Q: What surface does this nanobody cover? Its target is an ACT domain-containing protein from an Armatimonadota bacterium.

Target: MYNEVRVFVENKPGKLSRVVELLGNAHIDLLALDVADEGQYGVFKILTAEPDRARQVLADAGMTVAFNRVAVIEIEDKPGGLIGLANALERGGLNVTEAYGCILERGKRALFVIKGENLEAIESAASEAGLKSLESLE

Starting nanobody: QWQLVESGGGLVQAGGSLRLSCTASGFPGRPLLEGWYRQTAGNEREWVAFIFQNGKATYADSVKGRFTISRDNAKNTVYLQMNSLKPEDTAVYYCATLDPENPGRFSWGQGTPVTVSS

Predicted structure:
Amino acid sequence: MYNEVRVFVENKPGKLSRVVELLGNAHIDLLALDVADEGQYGVFKILTAEPDRARQVLADAGMTVAFNRVAVIEIEDKPGGLIGLANALERGGLNVTEAYGCILERGKRALFVIKGENLEAIESAASEAGLKSLESLE
Amino acid sequence: QWQLVESGGGLVQAGGSLRLSCTASGFPGRPLLEGWYRQTAGNEREWVAFIFQNGKATYADSVKGRFTISRDNAKNTVYLQMNSLKPEDTAVYYCATLDPENPGRFSWGQGTPVTVSS
């Protein structure tokens, strides 16, 4: 399991650029970024190799920041690299509420980030499919 | 397990006021985002107000200027001061906070009914 960084904002205008500026000034790379509109508030979902530093930088700037537990599964960065994981999740009947991917090493390694009701079962299904769950991205 | 307990609902005449309270007992740490929703029979829960950890408050247009959300950190309690109440404000009011173990979800109280008579 891994910590995705979440930033909760009362409105989104100007807040995305401030988040990116704060992390950039701290030399924290963004591996993935997702922006969710919950209607009454916004959520920035941040995947980084340095989640503790990212949380601290953003919290020190007065932002509402939390960790969200996710499964991070390493897959091959090639066509069909996701099929083994998708089949394992289907066989397990596992409820996935959020998922996204990013390329870690072009042509070789990619990450698939999964949120669901049972992260332990998701990671077990990935392991049974011969895939590695990551606890560090450094 | 922690829980949310609402209080302060009741019957009030139009133009009157009520103050709702929500206390989080056994909550691990400081709440990130707390708020109020309301629900009438046969409808989805409607957002009313949020308060963020930095004290910034936001309101639905239908209550802006009449309702005020505030927090007492020492008591771990969130208040909704409801003024100039209208019959349209009649609903069950629920407090909500982000689940500290799964911040993509709200945890909810059991609700406190508010009836505004004309």

A: It covers a patch of strands and adjoining loops. The target's F8, A66 and N68 lie on the strands, and its E10, Q40, Y41 and T64 on the loops. Numbering runs sequentially along each chain, without an antibody scheme. All structures and binding outcomes here are computed rather than measured.

Q: With the starting nanobody as the baseline, how does P31I+N102Q+P103G compare?

A: It is predicted to underperform. In the baseline, P103 in CDR3 rests against the target's F8 and N68, N102 grazes target K115, and P31 in CDR1 has no stable contact. The candidate cannot be placed reliably. Swapping a rigid, packed proline for flexible glycine is a plausible cause, though the mutations are not separated.

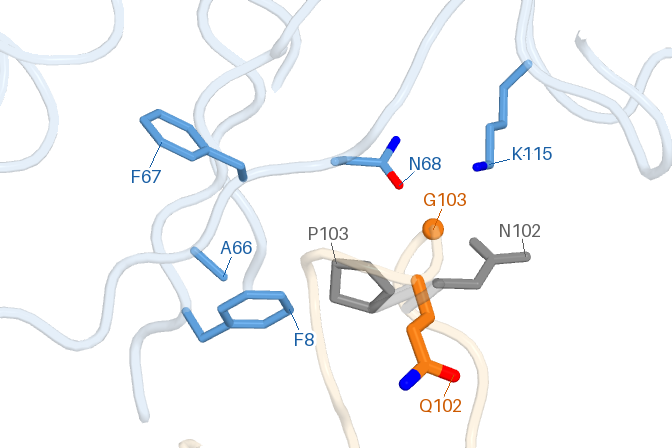
P103G+N102Q laid onto the earlier pose near target F8, N68 and K115, with old side chains gray, new ones orange and target residues blue. In every panel, a dashed line is a polar contact in that particular model; a bond that most other predictions lack is treated as absent in the text.

Q: Is N54Y+K56T+P103Y deleterious to binding?

A: No, it is predicted to help, and it becomes the baseline. In CDR2, N54 only brushes the target's G62 and T64, whereas the larger Y54 lies against G62 and M63. The shorter T56 hardly reaches target E10, and the binder's T58 loses that contact. Y103 keeps target F8 and trades N68 for A66. Added aromatic surface may outweigh these losses, but no single mutation can take the credit.

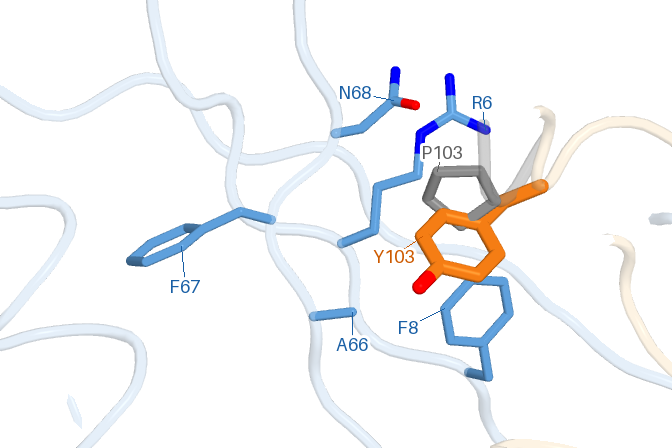
P103Y beside target F8, A66 and N68.

Q: Does G29D+Y103P strengthen or weaken binding?

A: It is predicted to strengthen it, so the baseline now carries G29D+N54Y+K56T. The restored P103 meets target N68 as well as F8 and A66, suggesting that its compact ring fits these strands well. The binder's L33 also reaches F8, while L32 leaves target T64 and Y54 leaves M63. Position 29 in CDR1 makes no lasting contact either way, though an indirect effect is possible.

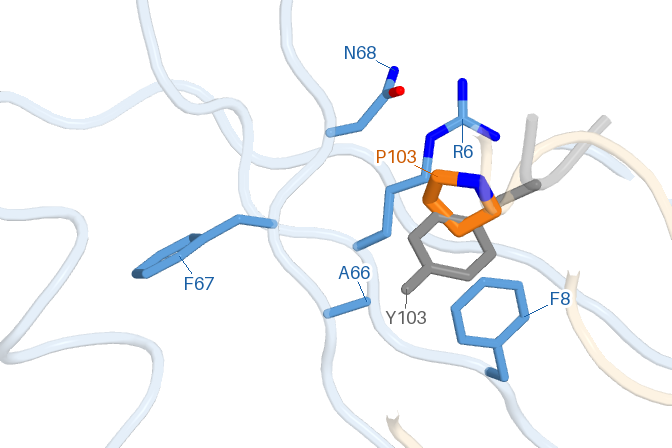
Y103P beside target F8, A66 and N68.

Q: Is Y54R+R105D an improvement on that baseline?

A: No, it is a predicted step backward. R54 lies against target G62, as the tyrosine does. In CDR3, R105 lightly touches target E117, while D105 has no steady partner. Replacing a positive charge with a negative one near a glutamate may be unfavorable, although losing the ring at 54 could also matter.

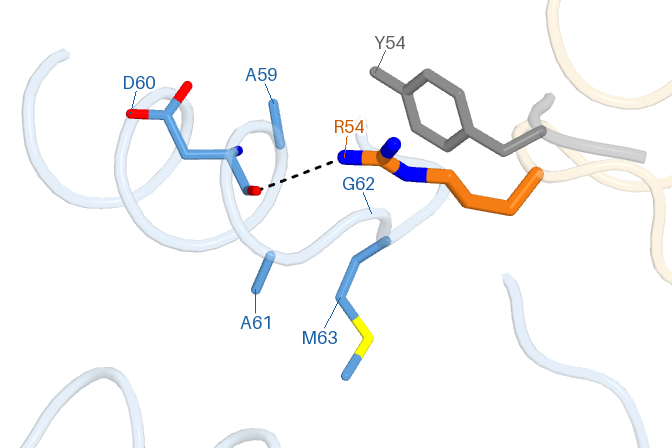
Y54R near target A59, G62 and M63.

Q: Suppose I introduce Y54N+N102Q+P103G. What happens?

A: Predicted binding falls sharply, and no dependable pose emerges. The candidate gives up the tyrosine against target G62 and the proline against F8, A66 and N68, and alters N102, which skims target N68 and K115. Lost packing and a looser CDR3 are likely contributors.

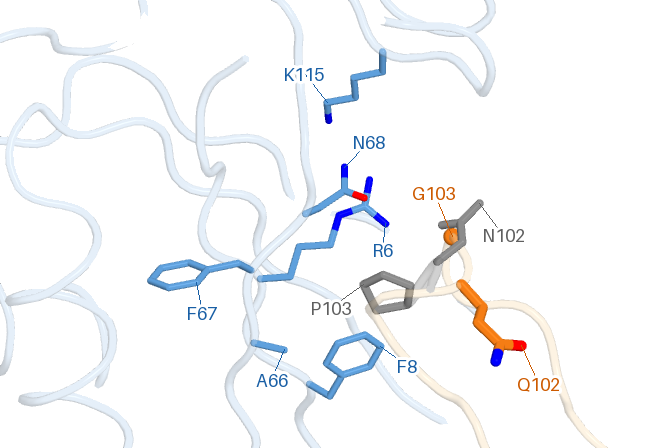
P103G+N102Q near target F8, A66, N68 and K115.

Q: Does Y54N+N102S+P103G bind more strongly than the baseline?

A: No, it is modelled as binding far more weakly. N54 hydrogen-bonds to the backbone of target G62, the G103 backbone bonds to target R6, and S102 makes no stable contact. In CDR1, L32 settles on the target's F8, T64 and A66 as L33 leaves F8. The new contacts apparently cannot replace what the proline and tyrosine provide.

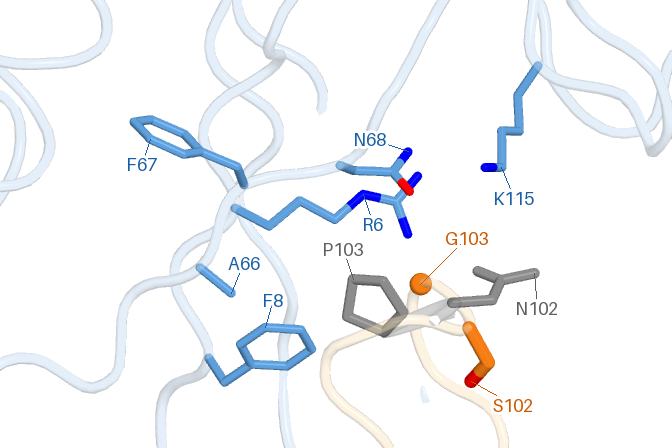
P103G+N102S near target R6, F8, N68 and K115.

Q: How does L33G+Q53N compare with the baseline?

A: It is expected to do much worse. L33 spans the target's F8 and Y41, and glycine leaves no side chain to cover those rings. Q53 in CDR2 both rests on target T64 and makes a backbone hydrogen bond to it, whereas the shorter N53 has only a hydrogen bond. Y54 also leaves target G62. The binder's L32 picks up F8 and T64, and its Y37 bonds to target Q40, but the lost packing seems to matter more.

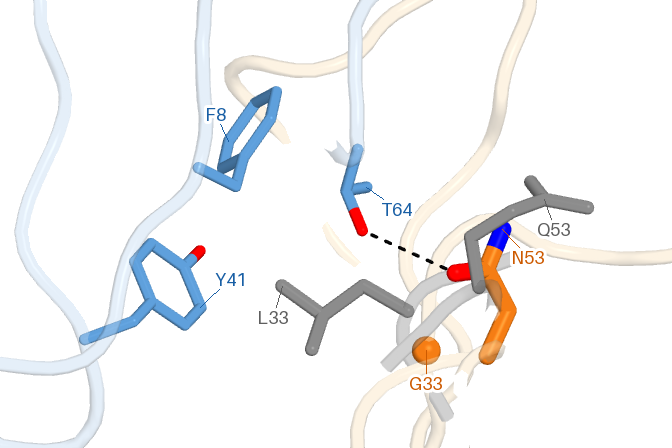
L33G+Q53N with target F8, Y41 and T64.

Q: Is P31Q+Y54S+L98F harmful?

A: No, it is predicted to be about neutral, and the baseline stays. Q31 loses the proline's contact with target V65 and A66, and S54 meets target G62 through a hydrogen bond between backbones. In CDR3, L98 touches target F8, while the larger F98 reaches Y41 too. Elsewhere, L33 leaves F8, but F52 gains target Y41, T56 gains E10, and N102 hydrogen-bonds to K115. Gains and losses may cancel, so each mutation need not be neutral alone.

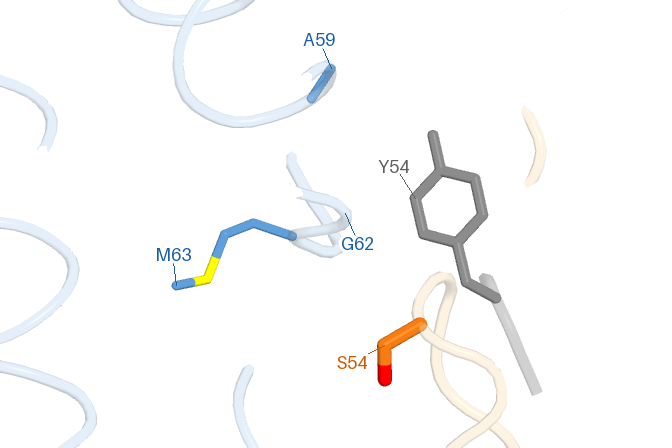
Y54S near target A59, G62 and M63.

Q: Which way does P31I+Q53I+P103S move binding?

A: It greatly weakens predicted binding, leaving no trustworthy pose. In the baseline, these residues from all three CDRs cover the target's T64, V65, A66, N68 and F8. Removing both prolines may loosen the loops over that stretch, and branched isoleucine may fit T64 less well than glutamine.

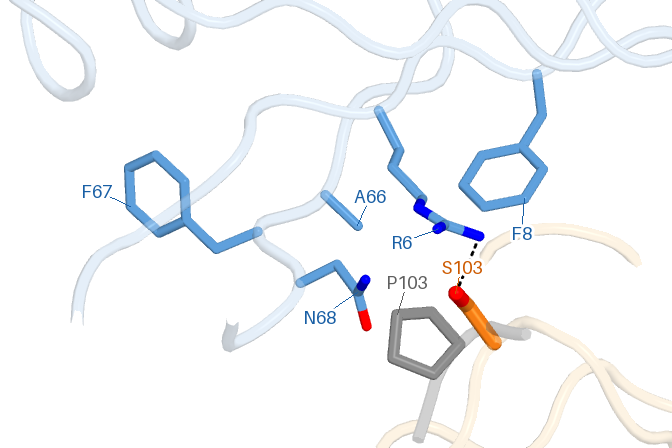
P103S beside target F8, A66 and N68.

Q: Would F52L+G104Y improve on the baseline?

A: No, the prediction is a large step backward, with no reliable placement. F52 in CDR2 lies across the target's F8, V9 and E10, and leucine offers less flat surface for that role. G104 in CDR3 just grazes target R6, where a tyrosine might be too bulky. Either mutation could be responsible.

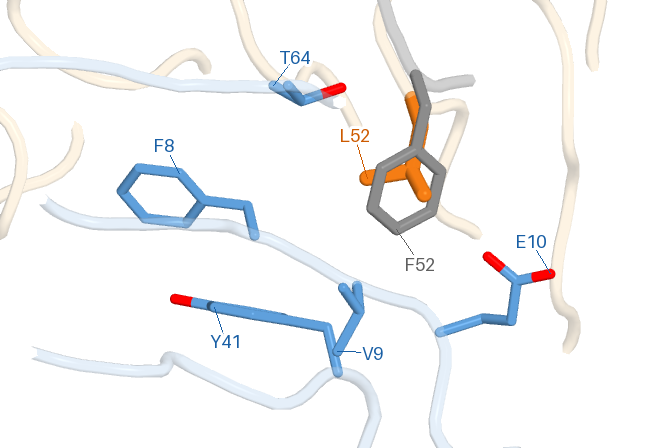
F52L among target F8, V9, E10 and Y41.

Q: What happens if I introduce F50Y alone?

A: Computed binding decreases. Either ring at this CDR2 position sits against the target's Q40 and Y41, although the binder's P103 loses target F8 in the candidate. The contacts do not clearly explain the drop. Perhaps the added hydroxyl is partly buried without a hydrogen-bond partner.

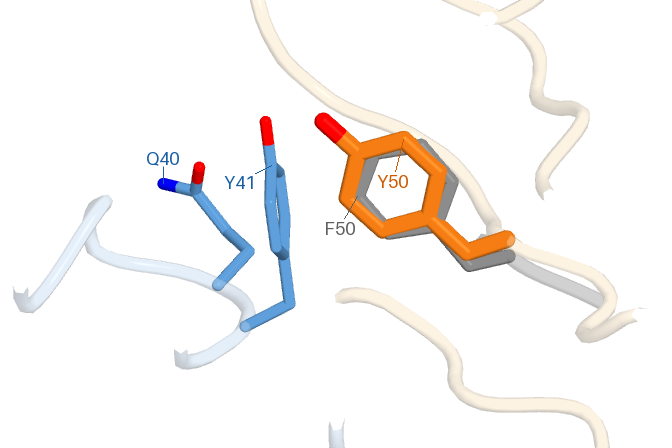
F50Y beside target Q40 and Y41.

Q: Does L98G+F106Y bind more tightly?

A: No, it is predicted to bind much more weakly, and its pose is uncertain. In the baseline's CDR3, L98 covers target F8 and F106 covers target Y41. Glycine removes one hydrophobic side chain and tyrosine makes the other more polar, which together probably spoil the fit to this aromatic patch.

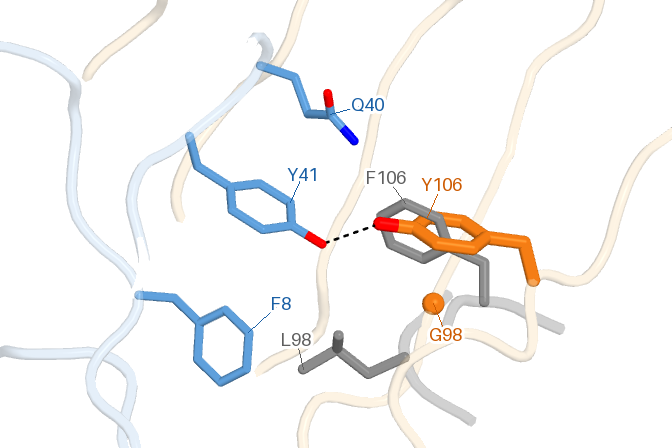
L98G+F106Y with target F8, Q40 and Y41.

Q: How does P103E fare against the baseline?

A: It is predicted to fall far short. E103 lies against target K115 and gives up the proline's contacts with F8, A66 and N68. The binder's L33 also leaves F8, as L32 moves onto F8, T64 and A66. This mutation isolates position 103, and suggests that a flexible, charged side chain is a poor substitute for a rigid ring on these strands, even with a lysine nearby.

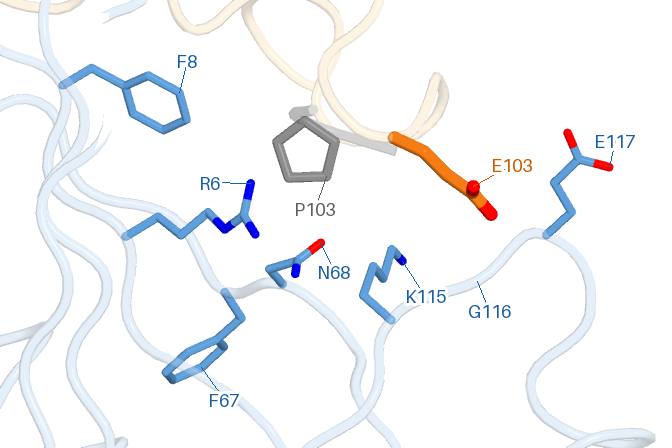
P103E near target F8, N68 and K115.

Q: Is F50T+G104W deleterious?

A: Yes, it is predicted to be severely so, and the candidate has no convincing pose. Threonine is probably too small to replace the ring of F50 against the target's Q40 and Y41, while tryptophan at 104 may crowd the area near target R6. Their effects cannot be told apart here.

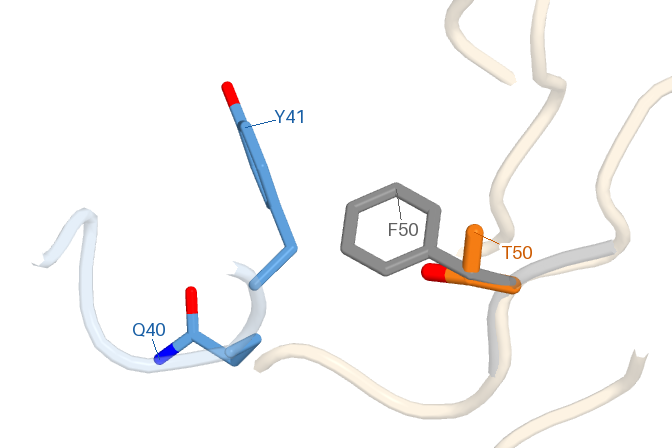
F50T laid onto the earlier pose beside target Q40 and Y41.

Q: Does G104T strengthen or weaken binding?

A: It is predicted to strengthen it greatly, and it becomes the baseline. Where glycine only brushes target R6, threonine nestles against K115, although the binder's P103 loses target F8. A small branched side chain may fill spare room beside the lysine and also restrain CDR3.

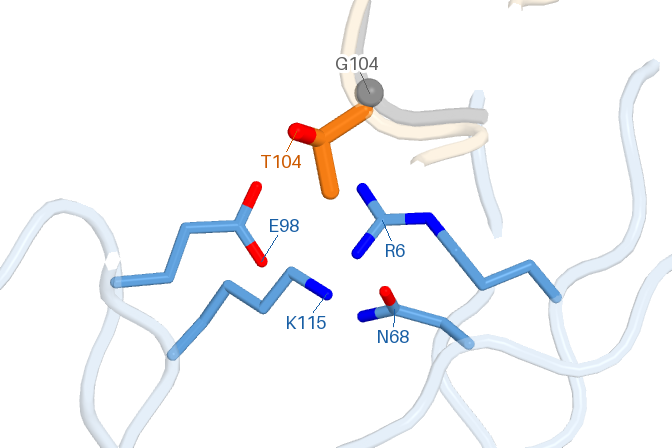
G104T near target R6, N68, E98 and K115.

Q: Which candidate ranks highest overall?

A: The one carrying G29D+N54Y+K56T+G104T. It is predicted to bind far better than the starting nanobody, and its interface is modelled with confidence.

Its sequence: QWQLVESGGGLVQAGGSLRLSCTASGFPDRPLLEGWYRQTAGNEREWVAFIFQYGTATYADSVKGRFTISRDNAKNTVYLQMNSLKPEDTAVYYCATLDPENPTRFSWGQGTPVTVSS

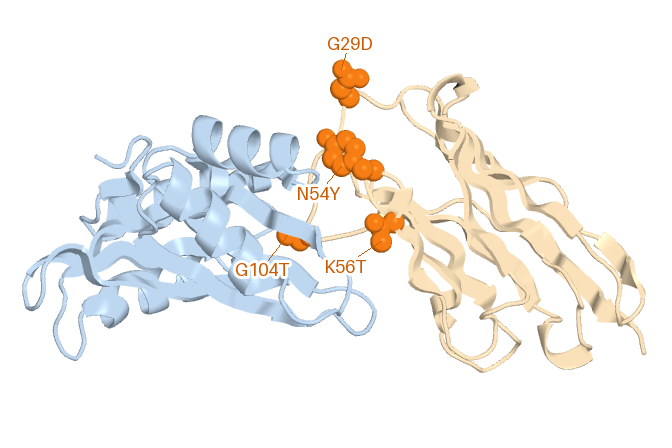
The whole complex, with the target pale blue, the binder pale orange and the side chains of G29D+N54Y+K56T+G104T as orange spheres.

Q: What does this target want from a binder?

A: The predictions favor hydrophobic cover for the target's F8, Q40 and Y41, supplied by the binder's leucines at 33 and 98, phenylalanines at 50, 52 and 106, and framework W47. Beside that patch, they favor proline at 103 against target A66 and N68, and a compact threonine at 104 against target K115. In the best candidate, P31 rests on target V65 and A66, Q53 holds target T64, Y54 lies on target G62 and hydrogen-bonds to the backbone of A59, and R105 forms a salt bridge with target E117, though none of these four is varied alone.

The clearest things to avoid are glutamate at 103 and an added hydroxyl on the ring at 50. From combined mutations, and so less certainly, the predictions also disfavor glycine or serine at 103, smaller side chains at 33, 50, 52 or 98, large aromatics at 104, and a negative charge at 105.